The target was the YjbR protein from Actinomycetes: MITADDVRRVAMALPRTEEKIVRDRVTFRVGRIVYIGISPDETSMGFAFPKEERPALIAAEPEKFHMPRPSDERYNWVRVWLGAIDETEMRELVEDAWRMVVPKRLHSLPGRHATP

The starting binder was a nanobody (VHH): QLQLVETGGGLVKPGGSLRLSCVVSGFNFDVLFLAWVRQAPGKELEWVSSISNWFGSTYYEDSVKGRFTISTDNAKNTLYLQMSSLKPEDTAVYYCARGPYRTYRDLSGFGHWGQGTQVTVSS

The predicted pose of the binder on its target:
Amino acid sequence: MITADDVRRVAMALPRTEEKIVRDRVTFRVGRIVYIGISPDETSMGFAFPKEERPALIAAEPEKFHMPRPSDERYNWVRVWLGAIDETEMRELVEDAWRMVVPKRLHSLPGRHATP
Amino acid sequence: QLQLVETGGGLVKPGGSLRLSCVVSGFNFDVLFLAWVRQAPGKELEWVSSISNWFGSTYYEDSVKGRFTISTDNAKNTLYLQMSSLKPEDTAVYYCARGPYRTYRDLSGFGHWGQGTQVTVSS
Repeated sequence: MITADDVRRVAMALPRTEEKIVRDRVTFRVGRIVYIGISPDETSMGFAFPKEERPALIAAEPEKFHMPRPSDERYNWVRVWLGAIDETEMRELVEDAWRMVVPKRLHSLPGRHATP
Repeated sequence: QLQLVETGGGLVKPGGSLRLSCVVSGFNFDVLFLAWVRQAPGKELEWVSSISNWFGSTYYEDSVKGRFTISTDNAKNTLYLQMSSLKPEDTAVYYCARGPYRTYRDLSGFGHWGQGTQVTVSS
């Protein structure tokens, strides 16, 4: 099962990432922009994701992904159950969320894409 | 209504190049997860390449890696597939499709498809 420490190790390896605790929530951000937030009970992780594609993501894998709370629905944000993913999937989600908040010149991270 | 329209197919000799286009309308292009999928005569659908447009990540099937390049032009709402070093086994109908994030290996999640464009690689 993926833990908050697992997420922290991946996020803190990414350039410009800072950890902040906000009302007992572990968050990771670049500057003032939060791209990862772990629920206080550490069962769920929020991550930056295009809100227009959120319904399709949830529909494709409803056992993994879920809506944020209503007050957060207007933002580019979605949540995943940490118990439903493995380390490879967690790393991909964290890295992609980070790519939403940094300049494109930093996007050269490992993945399945081929040519730079 | 999301619509996907492929163009740019044709007849080309082995070793040649061709660029396919897919014009997208009816949705916010910048956030789409898009793919090229092909079907050779008598064969199953085969995923070719995907792009996570928002994230800038690209993915390729092994047999096309180094020969094909997927890209977008967000100002024109257009997805491209630049094909080089074409081989007879690349002959197929090529579709552009909207897929869910990270399910590019499982085509069952692709809910919106274009009409397809024929690519024929022959002497």

The site combined a hydrophobic patch on the target (loop residues Phe49 and Pro50, helical residues Leu57, Ala60, Leu93 and Met100) with acidic helical residues (Glu52, Glu53, Glu89, Glu92 and Asp96). In the starting design, the binder's CDR1 loop lay against the stretch from Phe49 to Glu53, and CDR2 covered Phe49, Pro50, Asp96 and Met100. CDR3 set a tyrosine against the patch and paired its arginines with target glutamates. All structures and binding outcomes described here were computed, and none was measured. Residues are numbered sequentially along each chain, without an antibody numbering scheme.

Trial 1, Arg102Phe in CDR3, ranked worse than the starting design. The arginine had rested against target Glu89 and formed salt bridges with Glu89 and Glu92, whereas the variant could not be placed reliably on the target. A neutral ring was probably a poor substitute for a positive charge beside these carboxylates.

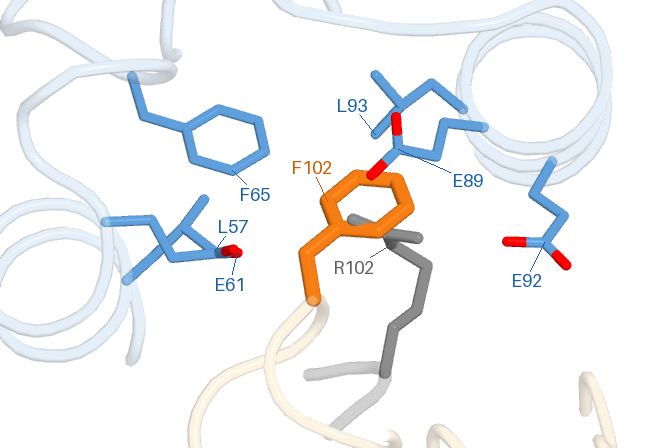
Arg102Phe is shown near target Glu89, Glu92 and Leu93, with the old side chain in gray, the new one in orange and target residues in blue. These views use one predicted model apiece and draw its polar contacts as dashes; the description keeps to bonds found in a majority of the models.

In trial 2, Leu32Lys in CDR1 weakened predicted binding. Leu32 had only grazed target Glu53, and the lysine variant yielded no dependable pose. So marginal a contact did not explain the result, although the leucine may have helped to maintain the shape of its loop.

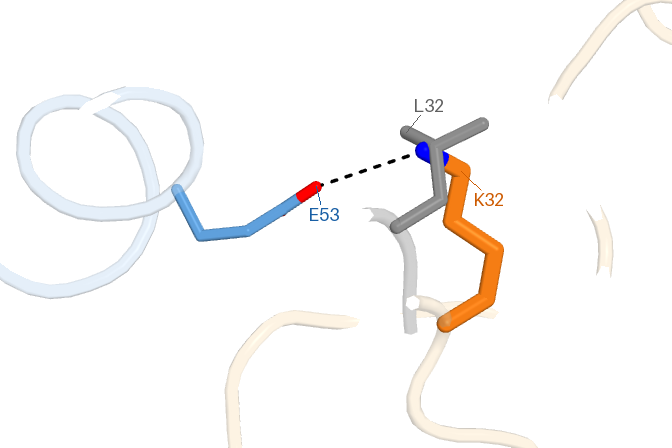
Leu32Lys is shown beside target Glu53.

Trial 3 introduced Thr103His in CDR3, which outperformed the starting design in silico. The threonine had made no lasting contact, while the histidine lay against target Glu61 and hydrogen-bonded to it. The pose shifted, and binder Val31 lost its packing against target Glu53. The longer imidazole side chain plausibly brought a hydrogen-bond donor within reach of the carboxylate. The edit was carried forward.

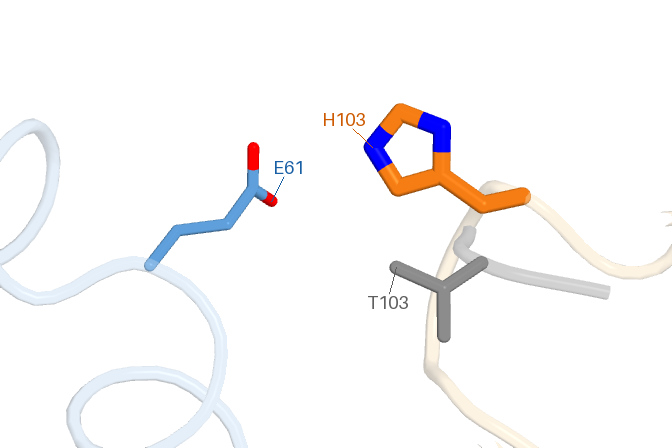
Thr103His is shown beside target Glu61.

Phe33Tyr in CDR1, tested in trial 4, ranked far worse than the best design so far. Phe33 had packed against target Phe49 and Glu53, and with tyrosine the binding mode became uncertain. The added hydroxyl may have been hard to accommodate there, either sterically or because burying it carried a cost.

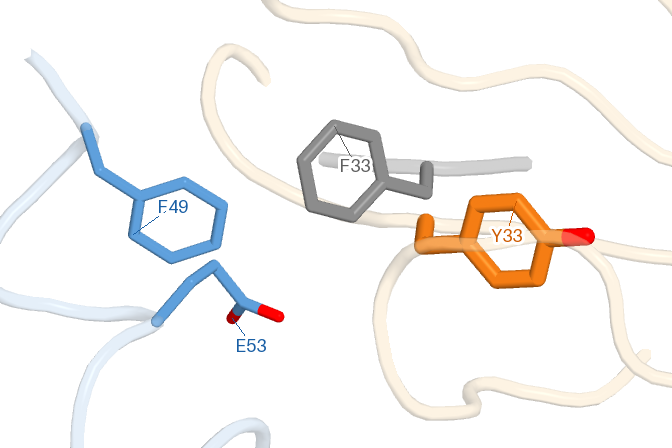
Phe33Tyr is shown with target Phe49 and Glu53.

In trial 5, the CDR1 edit Val31Lys was predicted to impair binding severely. Valine had sat against target Pro50 and Glu52, but the variant had no well-defined placement. Although acidic residues were close by, a long, charged side chain apparently could not replace the compact packing of valine.

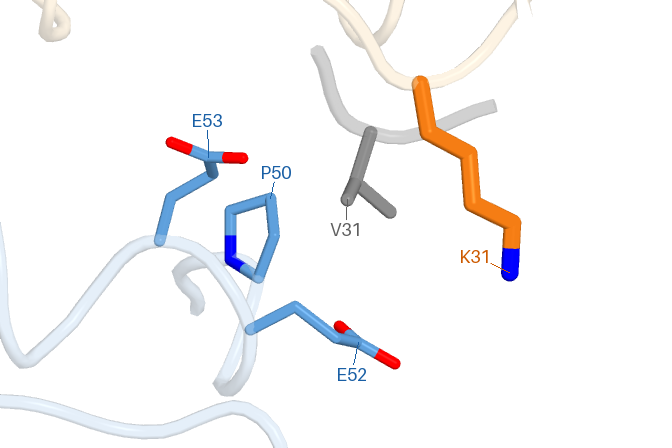
Val31Lys is shown with target Pro50, Glu52 and Glu53.

Trial 6, Arg102Ser, underperformed the best design so far in silico. In that design, the arginine formed salt bridges with target Glu61 and Glu89, despite lying near the like charge of target Lys64. Serine held no stable contact, and the pose moved. Binder Val31 and Pro100 gained packing against target Glu53 and Ala60, respectively, while binder Phe55 lost its backbone hydrogen bond to target His107. As in trial 1, the loss of charge pairing was a likely cause.

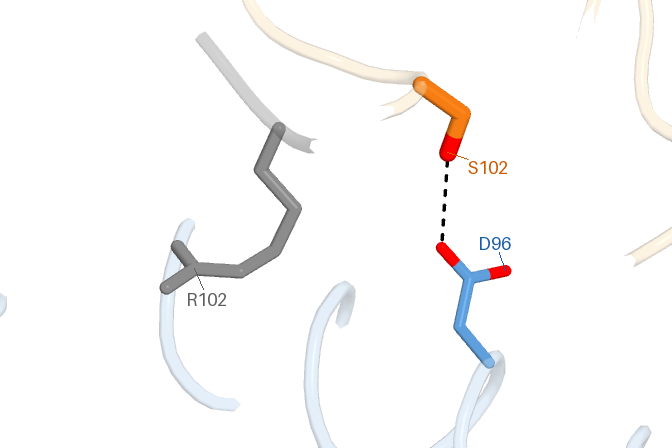
Arg102Ser is shown with target Asp96, with the old binder laid onto the new pose.

With Gly109Arg in CDR3, in trial 7, predicted binding was stronger. Glycine had not engaged the target in any consistent way, whereas arginine donated a hydrogen bond to the backbone of target Ala60. Its length probably let it span the gap, and its charge may also have suited the acidic surroundings, although no salt bridge appeared. The edit was retained alongside Thr103His.

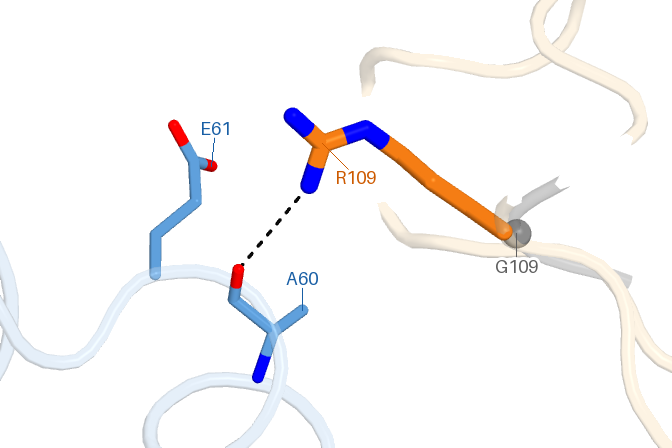
Gly109Arg is shown with target Ala60 and Glu61.

Trial 8 tested Phe33Met, and the variant ranked far worse than the best design so far. The ring's packing against target Phe49 and Glu53 disappeared, and methionine established nothing persistent in its place. Elsewhere, binder Arg102 gained contact with target Phe65. The result suggested that hydrophobicity alone was insufficient at position 33 and that the flat, rigid ring mattered.

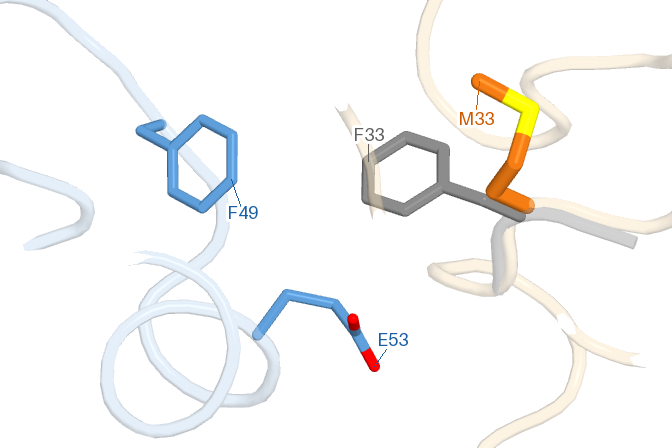
Phe33Met is shown with target Phe49 and Glu53.

In trial 9, Phe55Arg in CDR2 made predicted binding much weaker. Phe55 had contacted target Phe49, Pro50, Asp96, Arg99 and Met100, with a backbone hydrogen bond to His107. No reliable complex emerged for the variant. Although Asp96 offered a possible partner, a positive charge probably fitted poorly among the nonpolar residues and next to Arg99.

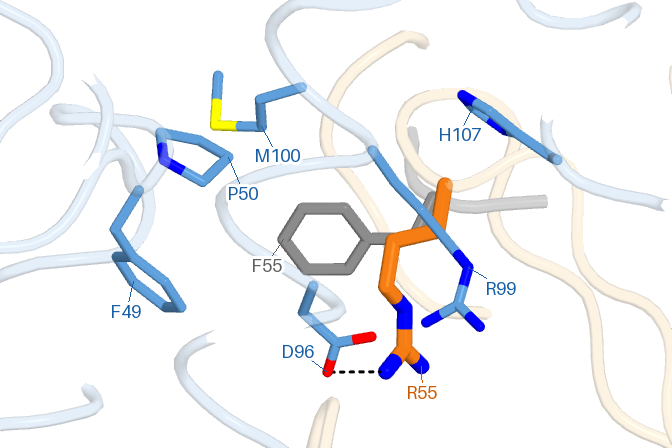
Phe55Arg is shown with target Phe49, Pro50, Asp96, Arg99, Met100 and His107.

Trial 10 applied Phe33Tyr to the design now carrying Arg109, and it ranked worse. Tyrosine kept the contact with target Glu53 but not the one with Phe49. Binder Phe55 also lost its packing against target Pro50 and its backbone hydrogen bond to His107. Together with trial 4, this suggested that the hydroxyl disturbed the fit around the hydrophobic patch.

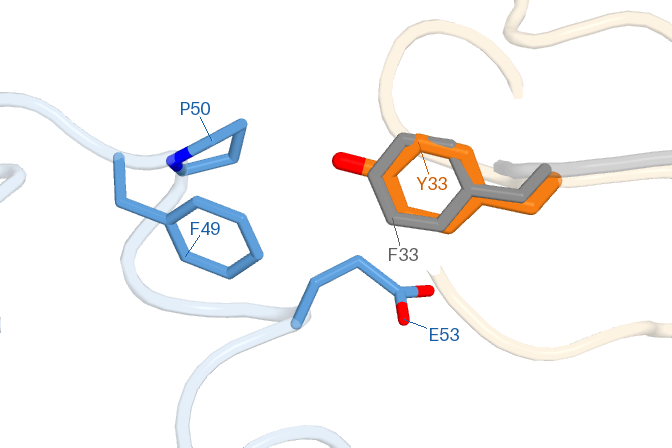
Phe33Tyr is shown with target Phe49, Pro50 and Glu53.

Phe55Leu, in trial 11, outperformed the best design so far by a wide margin in silico. Leucine kept the packing against target Asp96, Arg99 and Met100 but gave up Phe49, Pro50 and the backbone hydrogen bond to His107. Binder Trp54 now reached target Phe49, and binder Arg102 gained packing against target Phe65 and Leu93. Meanwhile, binder Phe33 lost contact with target Phe49 and Glu53, as did binder Tyr101 with target Leu57. A smaller side chain that remained nonpolar, unlike the arginine of trial 9, may have let the neighboring residues settle more favorably, although the mixed gains and losses did not account for the size of the effect. Leu55 joined His103 and Arg109 in the best design so far.

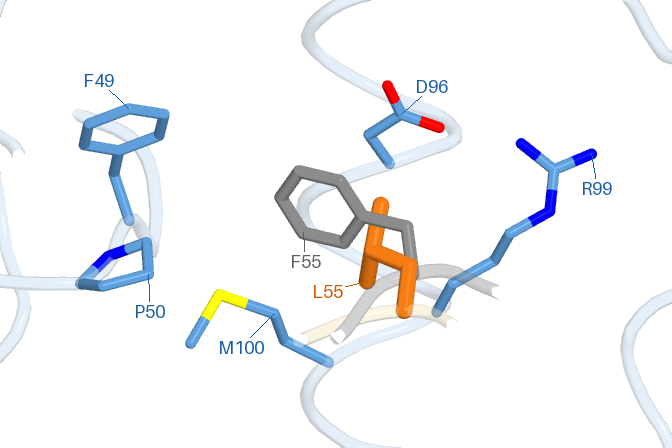
Phe55Leu is shown with target Phe49, Pro50, Asp96, Arg99 and Met100.

In trial 12, Arg98Leu in CDR3 was predicted to impair binding greatly. Arg98 had formed a salt bridge with target Glu53, and the leucine variant could not be positioned with confidence. Leucine had neither the charge nor the reach for that pairing, which suggested that the salt bridge helped to anchor the binder.

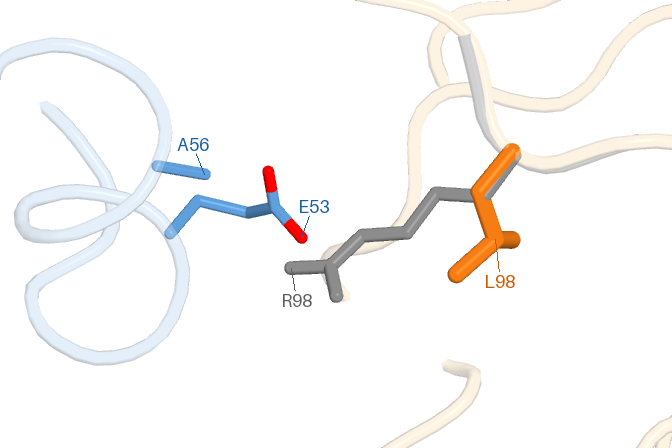
Arg98Leu is shown with target Glu53 and Ala56, with the variant laid onto the earlier design's pose.

Trial 13, Trp54Tyr in CDR2, ranked far worse. Tryptophan had covered target Phe49, Pro50 and Met100, whereas the variant's pose was left unresolved. The smaller, hydroxyl-bearing ring probably could not span this nonpolar surface as the indole had.

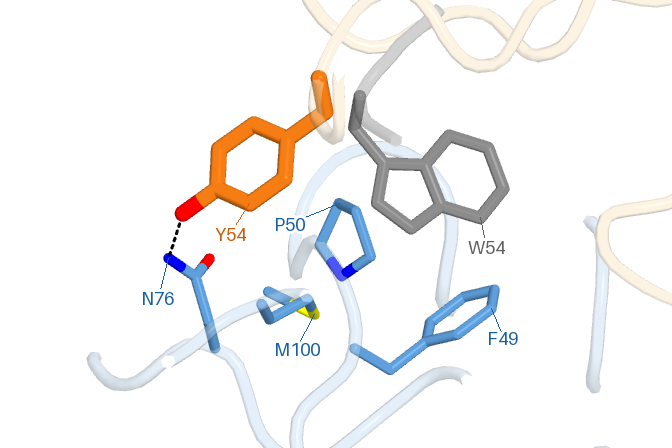
Trp54Tyr is shown with target Phe49, Pro50, Asn76 and Met100.

The CDR2 edit Tyr59Leu gave much weaker predicted binding in trial 14. Tyrosine had only brushed Pro116 at the end of the target chain, while leucine packed against nearby His113 and Ala114. Binder Arg102 exchanged its contact with target Leu93 for one with Leu57, gained a salt bridge with Glu61 and came close to the positive Lys64. Contacts with a potentially mobile chain end may have been worth little, but these changes did not clearly explain so large a drop.

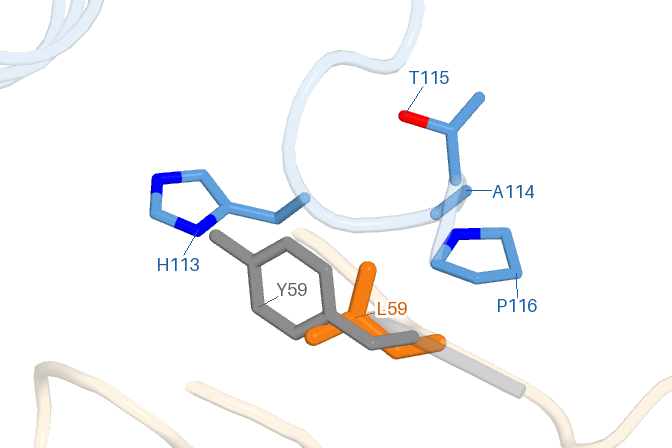
Tyr59Leu is shown with target His113, Ala114, Thr115 and Pro116.

In trial 15, Tyr101His in CDR3 underperformed heavily in silico. Tyr101 had packed against target Phe49, Leu93 and Asp96 and hydrogen-bonded to Asp96. Histidine kept Phe49 and touched Glu53, but reached neither Leu93 nor Asp96. Binder Arg102 again paired with target Glu61 and approached Lys64. Tyrosine appeared to suit this position because it offered both a ring for the hydrophobic residues and a hydroxyl extending to the carboxylate.

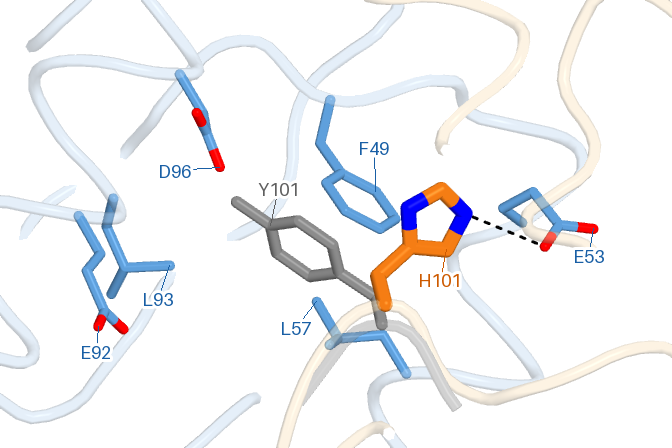
Tyr101His is shown with target Phe49, Glu53, Leu57, Glu92, Leu93 and Asp96.

Trial 16 tested Tyr59Asp, which ranked worse than the best design so far. The tyrosine's glancing contact with target Pro116 gave way to no sustained contact, and binder Arg102 changed partners as it had in trial 14. The hydrogen bonds from binder His103 to target Glu61 and from binder Arg109 to the target Ala60 backbone were also lost. Because both replacements of Tyr59 altered CDR3 contacts, the tyrosine may have supported the binding geometry indirectly.

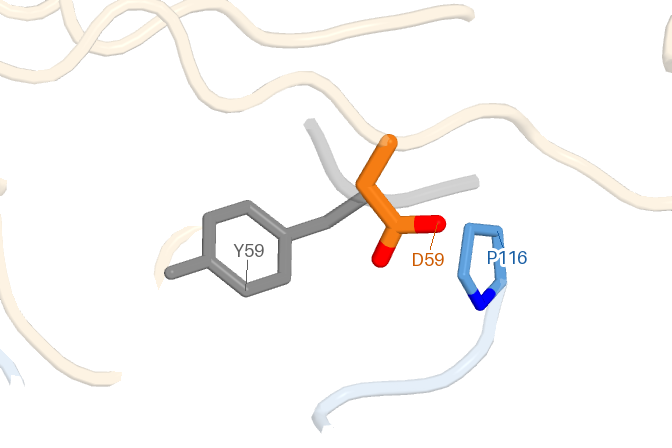
Tyr59Asp is shown beside target Pro116.

With Arg102Tyr, in trial 17, predicted binding was far weaker. Arginine had packed against target Phe65, Glu92 and Leu93 and formed salt bridges with Glu89 and Glu92. Tyrosine lay against target Glu61, Lys64, Phe65 and Glu89 and hydrogen-bonded to Glu89, while binder Arg109 gained a salt bridge with target Glu61. These contacts apparently did not make up for the lost charge pairs, consistent with the phenylalanine and serine variants at this position.

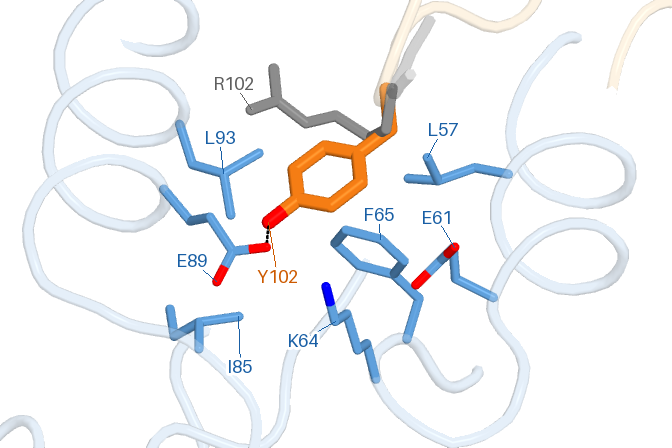
Arg102Tyr is shown with target residues including Glu61, Lys64, Phe65, Glu89 and Leu93.

The best design overall came from trial 11, carried Phe55Leu, Thr103His and Gly109Arg, and ranked far better than the start. Its sequence was: QLQLVETGGGLVKPGGSLRLSCVVSGFNFDVLFLAWVRQAPGKELEWVSSISNWLGSTYYEDSVKGRFTISTDNAKNTLYLQMSSLKPEDTAVYYCARGPYRHYRDLSRFGHWGQGTQVTVSS

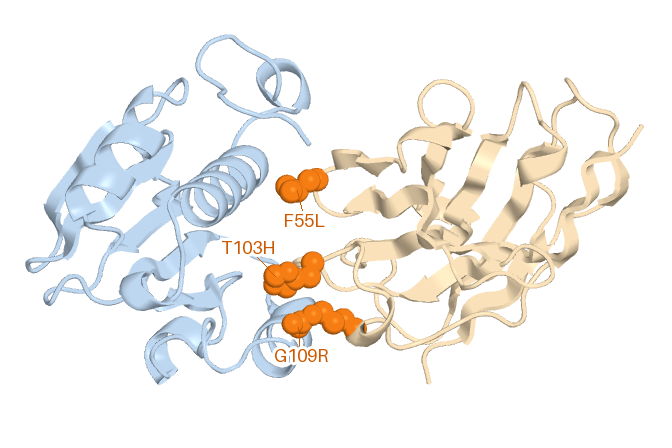
The final complex is shown with the target in pale blue, the binder in pale orange and the side chains changed by Phe55Leu, Thr103His and Gly109Arg as orange spheres.

In this confidently modelled complex, the predictions favored fitted nonpolar packing flanked by partners for the target's acidic residues. On the hydrophobic patch, they favored a broad tryptophan at binder position 54 over target Phe49, Pro50 and Met100, a leucine at 55 in preference to phenylalanine or arginine, and a tyrosine at 101 that also hydrogen-bonded to target Asp96. Around the patch, they favored arginine at binder position 98 for target Glu53 and at 102 for target Glu89 and Glu92. Hydrogen-bond donors with enough reach were preferred at 103 and 109, where histidine met target Glu61 and arginine met the target Ala60 backbone. In CDR1, compact Val31 lay against target Pro50 and Glu52. Binder Phe27 and Asn28 also engaged Glu52, the latter through a hydrogen bond, but neither was varied.

The predictions disfavored neutral replacements for binder Arg98 or Arg102, smaller rings at 54 or 101, and positive charge at 31, 32 or 55, despite the acidity of the site. They also disfavored the replacements tried for binder Phe33 and Tyr59, even though neither residue made appreciable contact with the target in the final complex.